Mutating a nanobody against a DUF2283 domain-containing protein

Target, a DUF2283 domain-containing protein from Bacillota: MKFRYDPDADALYIRFNESSICETEEISQGVLLDIDEEGKLVGLEILNASKKLGKPPLTVEVELSKAATI

Starting nanobody, numbered sequentially along its chain: EVQLVESGGGVVQPGRSLRLSCAASGFTISDRSMHWVRQAPGKGLEWIGNILIKGLTYYNPSLKSLVTISRDDSTNTLYLQMNSLRAEDTAIYYCARFVIIVGPGGIHIYLDSWGKGTLVTVSS

A model of the two together, with the target as the first chain:
């Protein structure tokens, strides 16, 4: 996982892997999802990042679990 | 309240087709990337595929020829069409929405609003 912040643009980019980006989808204003040709997450682009995220410390949490069922 | 309800499961014979439904309430399904996931007995979760906000679909390569995901925005419903069903397709099938929350203190990425699932049993 690689993080890059551009202070001039106030943009944060998170790259999860080195796959090529096939599609970019804006999921909310200033939050862009980069997807490879298999539909897997490649990166996340956050514009106006300081306003959205606030000041450090900053956490990134990924949870794909399902709660246990009977 | 956000809710997903899977339906359409049951007992089917090998080689038959089945369409599962996922009724969404509390949000508009075309505003989210939606996913189908299944869990066979004694196994972990297996991702089946998704449909993006703009309507593009992606599938698990091992299932790509057997499944089709679609949605009907007028009924707020997600579908999974499964063809040429095999005994190994016996599983509980779940739908879920993809969520990214960007806010003060962090970024959270998860599948949420999982239903109880719908059981598909492929048996002669």
């Amino acid at each position: 996982m690689k993080f890059r912040y551009d202070p001039d643009a106030d943009a944060l980019y998170i790259r999860f892997n080195e796959s090529s980006i096939c599609e970019t989808e804006e999921i909310s204003q200033g939050v862009l999802l980069d997807i490879d040709e298999e539909g897997k997450l490649v990166g996340l682009e956050i514009l106006n990042a300081s306003k959205k995220l606030g000041k450090p410390p900053l956490t990134v949490e990924v949870e794909l679990s399902k709660a246990a069922t009977i | 309240e956000v809710q997903l309800v899977e339906s359409g499961g049951g007992v089917v014979q090998p080689g038959r087709s089945l369409r599962l439904s996922c009724a969404a309430s509390g949000f508009t399904i075309s505003d989210r990337s939606m996913h189908w996931v299944r869990q066979a007995p004694g196994k972990g979760l297996e991702w089946i595929g998704n449909i993006l906000i703009k309507g593009l679909t992606y599938y698990n390569p091992s299932l790509k020829s057997l499944v089709t995901i679609s949605r009907d925005d007028s009924t707020n419903t997600l579908y999974l069409q499964m063809n040429s069903l095999r005994a190994e397709d016996t599983a509980i099938y779940y739908c879920a929405r993809f969520v990214i929350i960007v806010g003060p203190g962090g970024i959270h990425i998860y599948l949420d609003s999982w239903g109880k699932g719908t059981l598909v049993t492929v048996s002669s």

All structures and effects on binding here are computed rather than measured, and reflect how a structure prediction model judges the interface.

1. The first candidate makes His108Ile in CDR3, where the histidine lies against target Glu61 and hydrogen-bonds to it. It ranks lower than the start, which remains the running best. The mutant cannot be placed reliably on the target, but a branched hydrocarbon is plausibly a poor partner for this acidic surface.

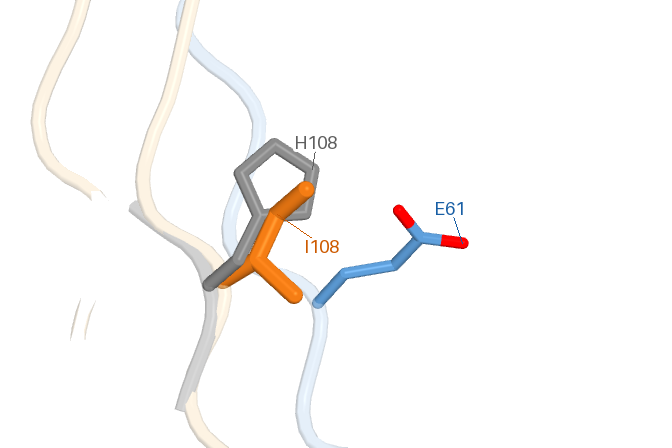
His108Ile beside target Glu61, with the old side chain gray, the new one orange and target residues blue. Each close-up shows one of several predicted models, with close polar atoms joined by dashes; the description keeps to bonds found in a majority of the models.

2. In Ser33Tyr + Gly106Lys, the CDR1 serine has no steady contact, and the CDR3 glycine only grazes target Leu53, Leu58 and Thr59. The modelled interface improves, and both mutations carry forward. Tyr33 hydrogen-bonds to target Glu25 and covers Ile27, Leu33 and Ile35, while Lys106 stays peripheral and binder His108 loses its hydrogen bond. Tyrosine seems suited to a hydrophobic patch with an acidic edge, although neither mutation is tested alone.

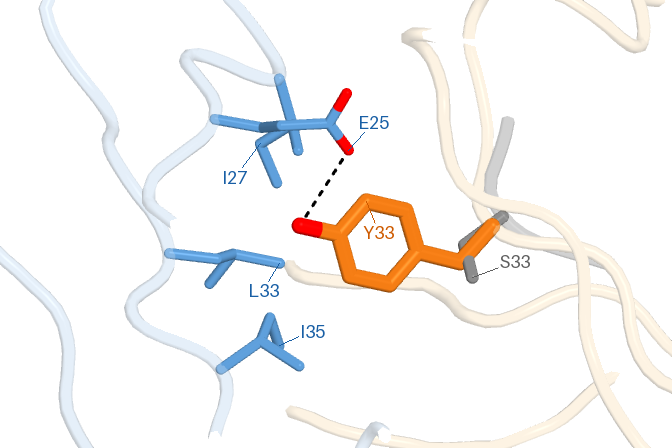
Ser33Tyr with target Glu25, Ile27, Leu33 and Ile35.

3. Next comes Leu56Gly + Val102Pro + Ile109Leu. Leu56 in CDR2 touches target Glu23; in CDR3, Val102 meets target Val31, Ile46, Lys52 and Leu53, and Ile109 contacts target Phe16 and Val62 while pairing with the backbone of Glu61 and Glu63. The candidate ranks far lower and is dropped. No dependable pose emerges; proline may distort CDR3, but the three effects cannot be separated.

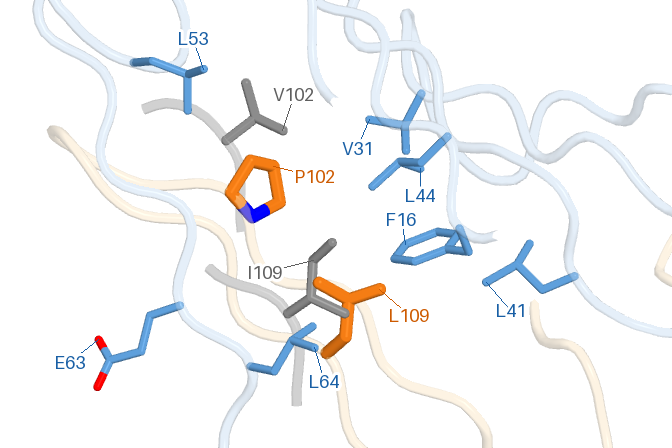
Ile109Leu and Val102Pro with target Phe16, Val31, Leu41, Leu44, Leu53, Glu63 and Leu64.

4. Ile53Leu + Leu111Phe changes a CDR2 isoleucine that touches target Ile27 and bonds through its backbone to Glu25, and a CDR3 leucine that skims target Glu63, Lys66 and Ala67. The pair is predicted to boost binding and becomes the running best. Binder Leu53 keeps the backbone bond, while Phe111 and binder Phe98 now both rest on target Leu64. The larger ring may complete a hydrophobic cluster, though either mutation could contribute.

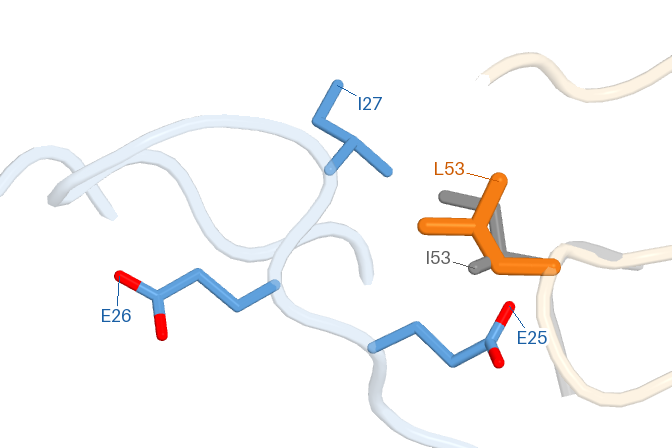
Ile53Leu with target Glu25, Glu26 and Ile27.

5. Leu52Tyr + Lys54Phe alters two CDR2 neighbors of target Glu25: the leucine leans on it, and the lysine backbone hydrogen-bonds to it. The change is computed to be unfavorable and is not kept. Tyr52 reaches target Ile35 and Phe54 meets target Glu23, but binder Tyr33 leaves target Glu25 and Ile27 for Gly39 and Leu41. The added rings may push Tyr33 out of a better position.

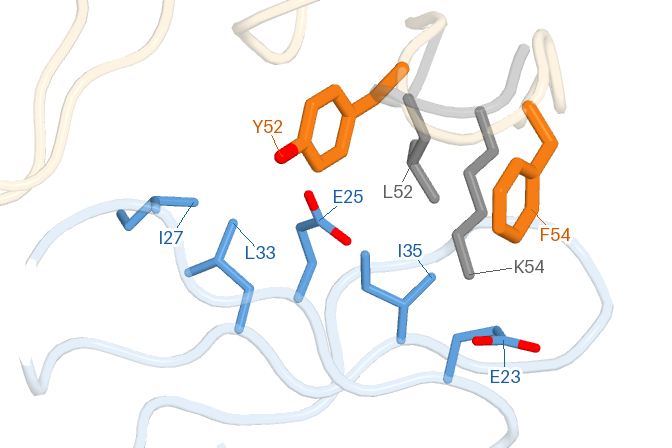
Leu52Tyr + Lys54Phe, with the old binder laid onto the new pose, near target Glu23, Glu25, Ile27, Leu33 and Ile35.

6. Tyr33Arg + His108Ile replaces the tyrosine spanning target Glu25, Ile27, Leu33 and Ile35, and the histidine that now touches target Glu61 and hydrogen-bonds to Glu63. The modelled interface deteriorates sharply, so the running best stands. Arg33 forms a salt bridge with target Glu25 but retains only Leu33 of the hydrophobic patch, and Ile108 makes no hydrogen bond. Charge pairing apparently cannot repay these losses.

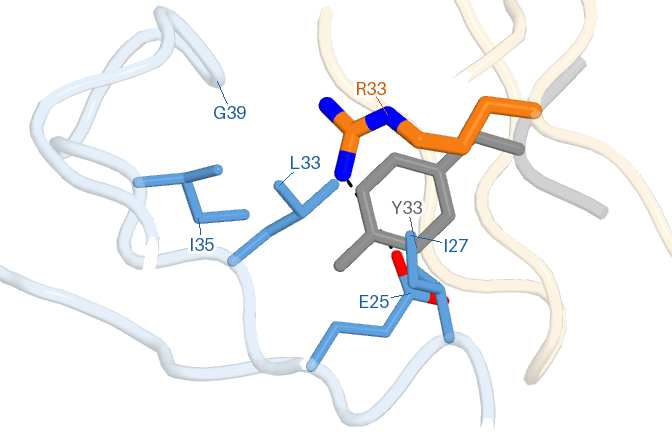
Tyr33Arg with target Glu25, Ile27, Leu33, Ile35 and Gly39.

7. In Leu53Lys + Leu56Lys + His108Asn, the leucines rest on target Glu25 and Glu23 respectively, and the histidine on target Glu61 and Glu63. This candidate is expected to reduce affinity and is set aside. Lys53 bonds to the backbone of target Glu26 and Lys56 forms a salt bridge with target Glu23, but Asn108 hardly reaches the target. Hydrophobic contacts from binder Phe98 and Ile100 also lapse, and these losses perhaps outweigh the polar gains.

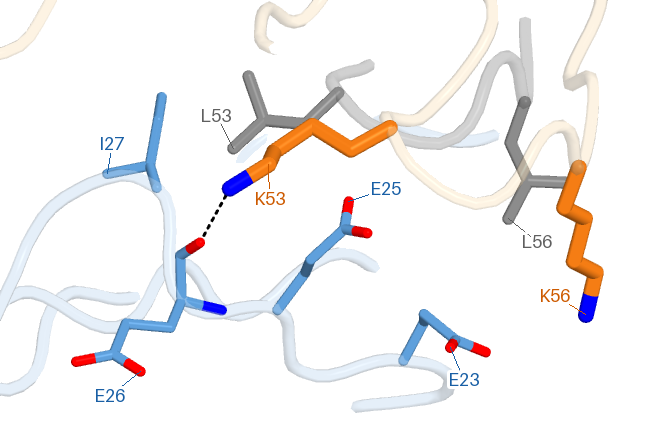
Leu53Lys and Leu56Lys with target Glu23, Glu25, Glu26 and Ile27.

8. Tyr58Phe + His108Ile takes the hydroxyl from a CDR2 ring lying on target Ile35 and the Glu37–Gly39 loop, and replaces the histidine bonded to target Glu63. It ranks lower, and neither mutation stays. Phe58 keeps the ring's contacts and adds target Cys22, whereas Ile108 only brushes target Glu61, and binder Phe98 and Phe111 lose target Leu64. His108Ile is the likelier cause, since it is also unfavorable alone.

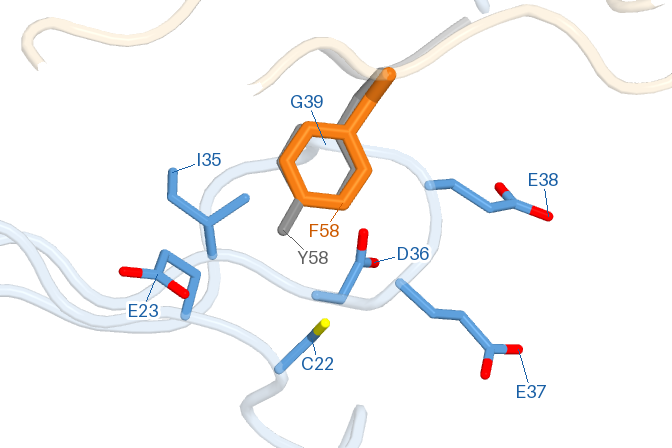
Tyr58Phe with target Cys22, Glu23 and Ile35 through Gly39.

9. Asn50Asp + Phe111Tyr changes a CDR2 asparagine in faint contact with target Gly39 and Ile70, and the ring on target Leu64. Predicted to diminish binding, the pair is discarded. Tyr111 still meets target Leu64 and Asp50 remains marginal, so the contacts do not explain the result. An extra negative charge near an acidic loop is one possibility.

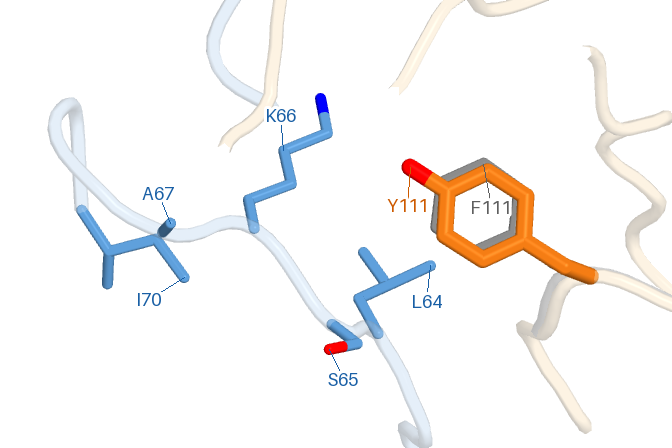
Phe111Tyr with target Leu64, Ser65, Lys66, Ala67 and Ile70.

10. Leu56Ser shortens the side chain lying against target Glu23. This single mutation is computed to be favorable and joins the running best. Ser56 hydrogen-bonds to that glutamate, as does binder Tyr58, which also gains target Cys22. A small hydrogen-bond donor probably suits the carboxylate better than a hydrocarbon, and may leave room for the tyrosine.

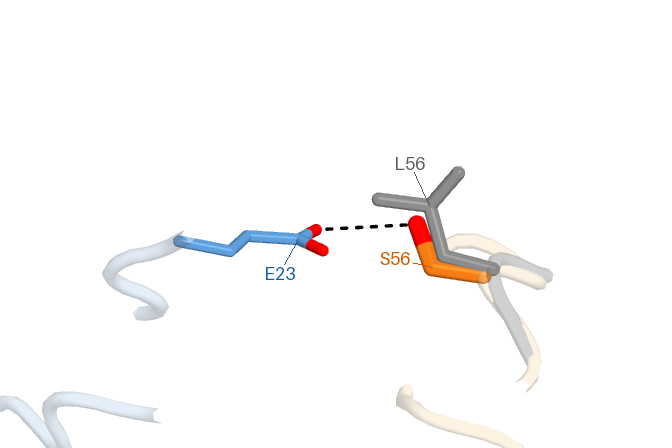
Leu56Ser beside target Glu23.

11. Ile109Phe + Tyr110His changes the isoleucine nestled among target Phe16, Leu41 and Val62, and the tyrosine against target Glu63. The candidate ranks much lower and is abandoned. Phe109 keeps the backbone pairing and adds target Leu44, and His110 still touches target Glu63, so local contacts offer little explanation. Binder Tyr33 and Tyr58 both lose target Ile35, hinting that the fit shifts elsewhere.

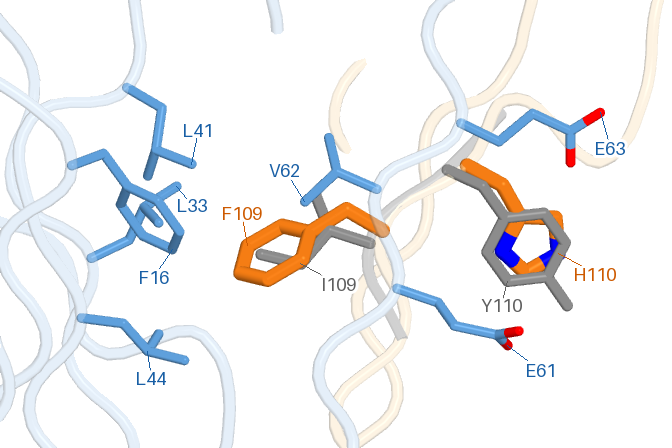
Ile109Phe + Tyr110His with target Phe16, Leu33, Leu41, Leu44 and Glu61 through Glu63.

12. Consider Tyr33Phe + His35Tyr + Ile107Trp. Tyr33 hydrogen-bonds to target Glu25, His35 in CDR1 has no steady partner, and Ile107 sits among target Leu44, Ile46, Leu53, Leu58 and Val60 while pairing with the backbone of Thr59 and Glu61. The set is expected to reduce affinity greatly and is not adopted. The pose is too uncertain to read, though tryptophan may overfill its pocket, and phenylalanine lacks the bonding hydroxyl.

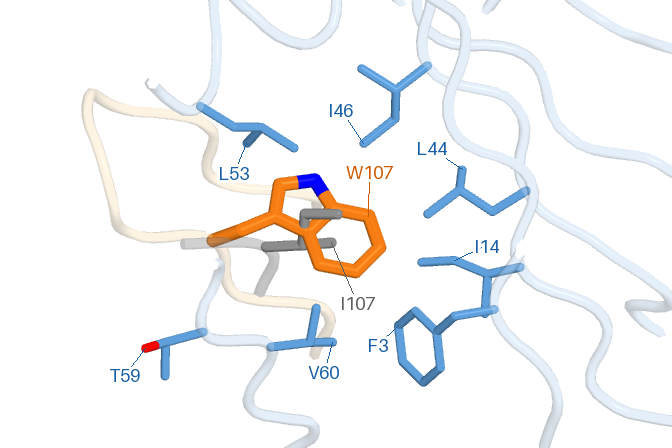
Ile107Trp with target Phe3, Ile14, Leu44, Ile46, Leu53, Thr59 and Val60.

13. In Arg32Tyr + Gly103Ser + Gly105Gln, the CDR1 arginine has no stable contact, Gly103 grazes target Lys52 and Leu53, and Gly105 pairs with the backbone of target Leu53 and Thr59. The modelled interface improves, and all three carry forward. Gln105 keeps that pairing and adds hydrogen bonds to the backbone of target Lys55 and Pro56, while Tyr32 and Ser103 gain no contacts. Glutamine is thus the likeliest contributor, although it is not tested alone.

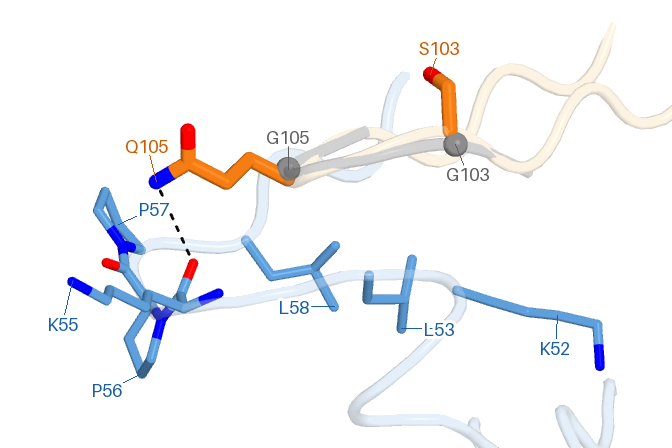
Gly105Gln and Gly103Ser with target Lys52, Leu53 and Lys55 through Leu58.

14. Pro104Tyr + Ile107Tyr replaces a proline that skims target Lys52 and Leu53, and the isoleucine now against target Leu53, Leu58 and Val60. The pair is computed to be strongly unfavorable, leaving the running best unchanged. No trustworthy placement results. As with tryptophan, a ring at position 107 may be too bulky, and losing proline could also loosen the CDR3 turn.

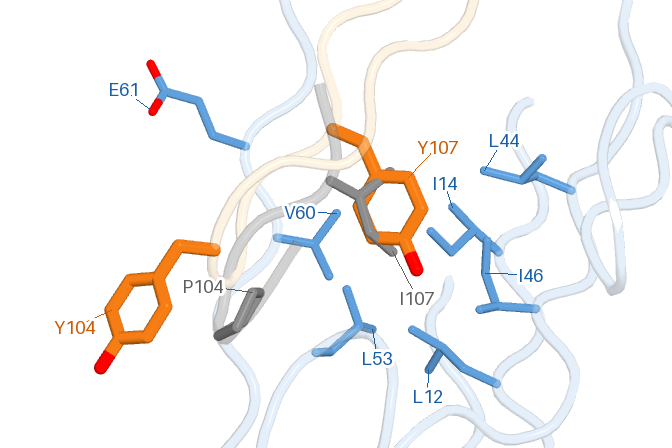
Ile107Tyr and Pro104Tyr with target Leu12, Ile14, Leu44, Ile46, Leu53, Val60 and Glu61.

15. Tyr33Thr alone replaces the ring that bonds to target Glu25 and covers Ile27, Leu33 and Ile35. It ranks lower, so tyrosine stays. Thr33 scarcely reaches the glutamate and loses contact with the patch. A hydroxyl by itself seems insufficient without the ring's reach and surface.

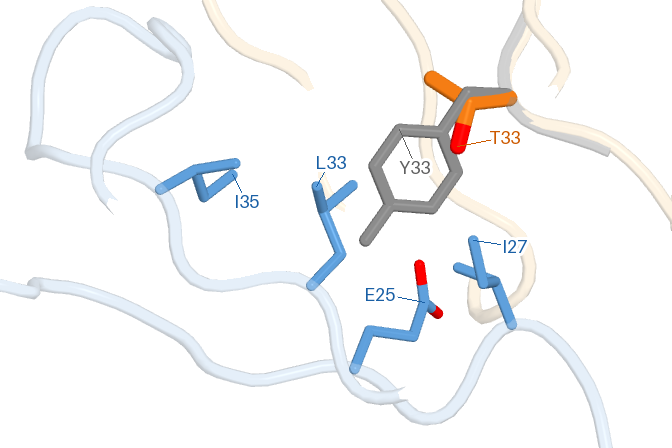
Tyr33Thr with target Glu25, Ile27, Leu33 and Ile35.

16. In His35Val + Lys54Phe + His108Asn, His35 now touches target Ile70, the Lys54 backbone bonds to target Glu25, and His108 engages target Glu61 and Glu63. The combination is predicted to diminish binding substantially and is dropped. Without a reliable pose the cause is unclear, although Lys54Phe and His108Asn each appear in another lower-ranking candidate.

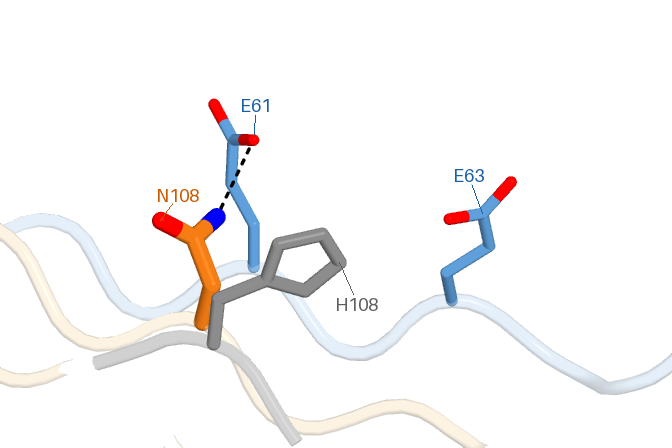
His108Asn with target Glu61 and Glu63.

The overall best is candidate 13, which ranks far higher than the start and has a confidently predicted interface. It carries Arg32Tyr + Ser33Tyr + Ile53Leu + Leu56Ser + Gly103Ser + Gly105Gln + Gly106Lys + Leu111Phe.

Its sequence: EVQLVESGGGVVQPGRSLRLSCAASGFTISDYYMHWVRQAPGKGLEWIGNILLKGSTYYNPSLKSLVTISRDDSTNTLYLQMNSLRAEDTAIYYCARFVIIVSPQKIHIYFDSWGKGTLVTVSS

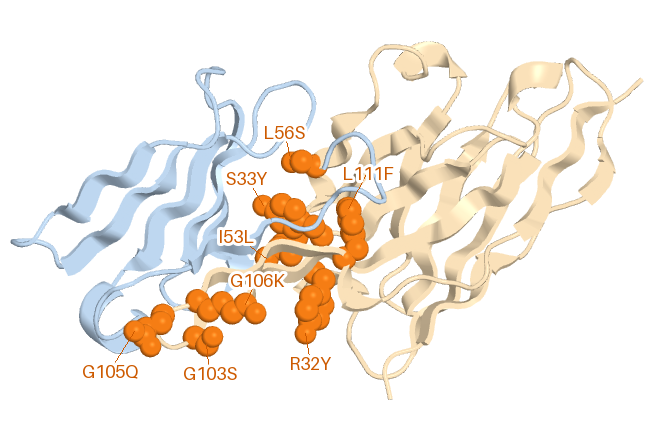
The whole final complex, with the target pale blue, the binder pale orange and side chains that differ from the start as orange spheres.

Against this target, the predictions favor a CDR3 whose backbone pairs with target Thr59, Glu61 and Glu63 through binder positions 105, 107 and 109. They prefer isoleucines at 107 and 109 facing hydrophobic residues, with histidine at 108 facing the glutamates. In the best model, binder Gln105 also bonds to a target loop, Phe98 and Phe111 share target Leu64, and binder Ile100 and Val102 extend the nonpolar contact.

In the other loops, the predictions favor tyrosine at binder position 33, spanning target Glu25 and the adjacent hydrophobic patch, and a small hydrogen-bond donor at binder position 56, joining Tyr58 at target Glu23. They disfavor threonine at 33 and isoleucine at 108. On the less certain evidence of combined mutations, they also argue against aromatic rings at binder positions 52, 54, 107 and 109, proline at 102, and salt bridges gained at the expense of hydrophobic packing.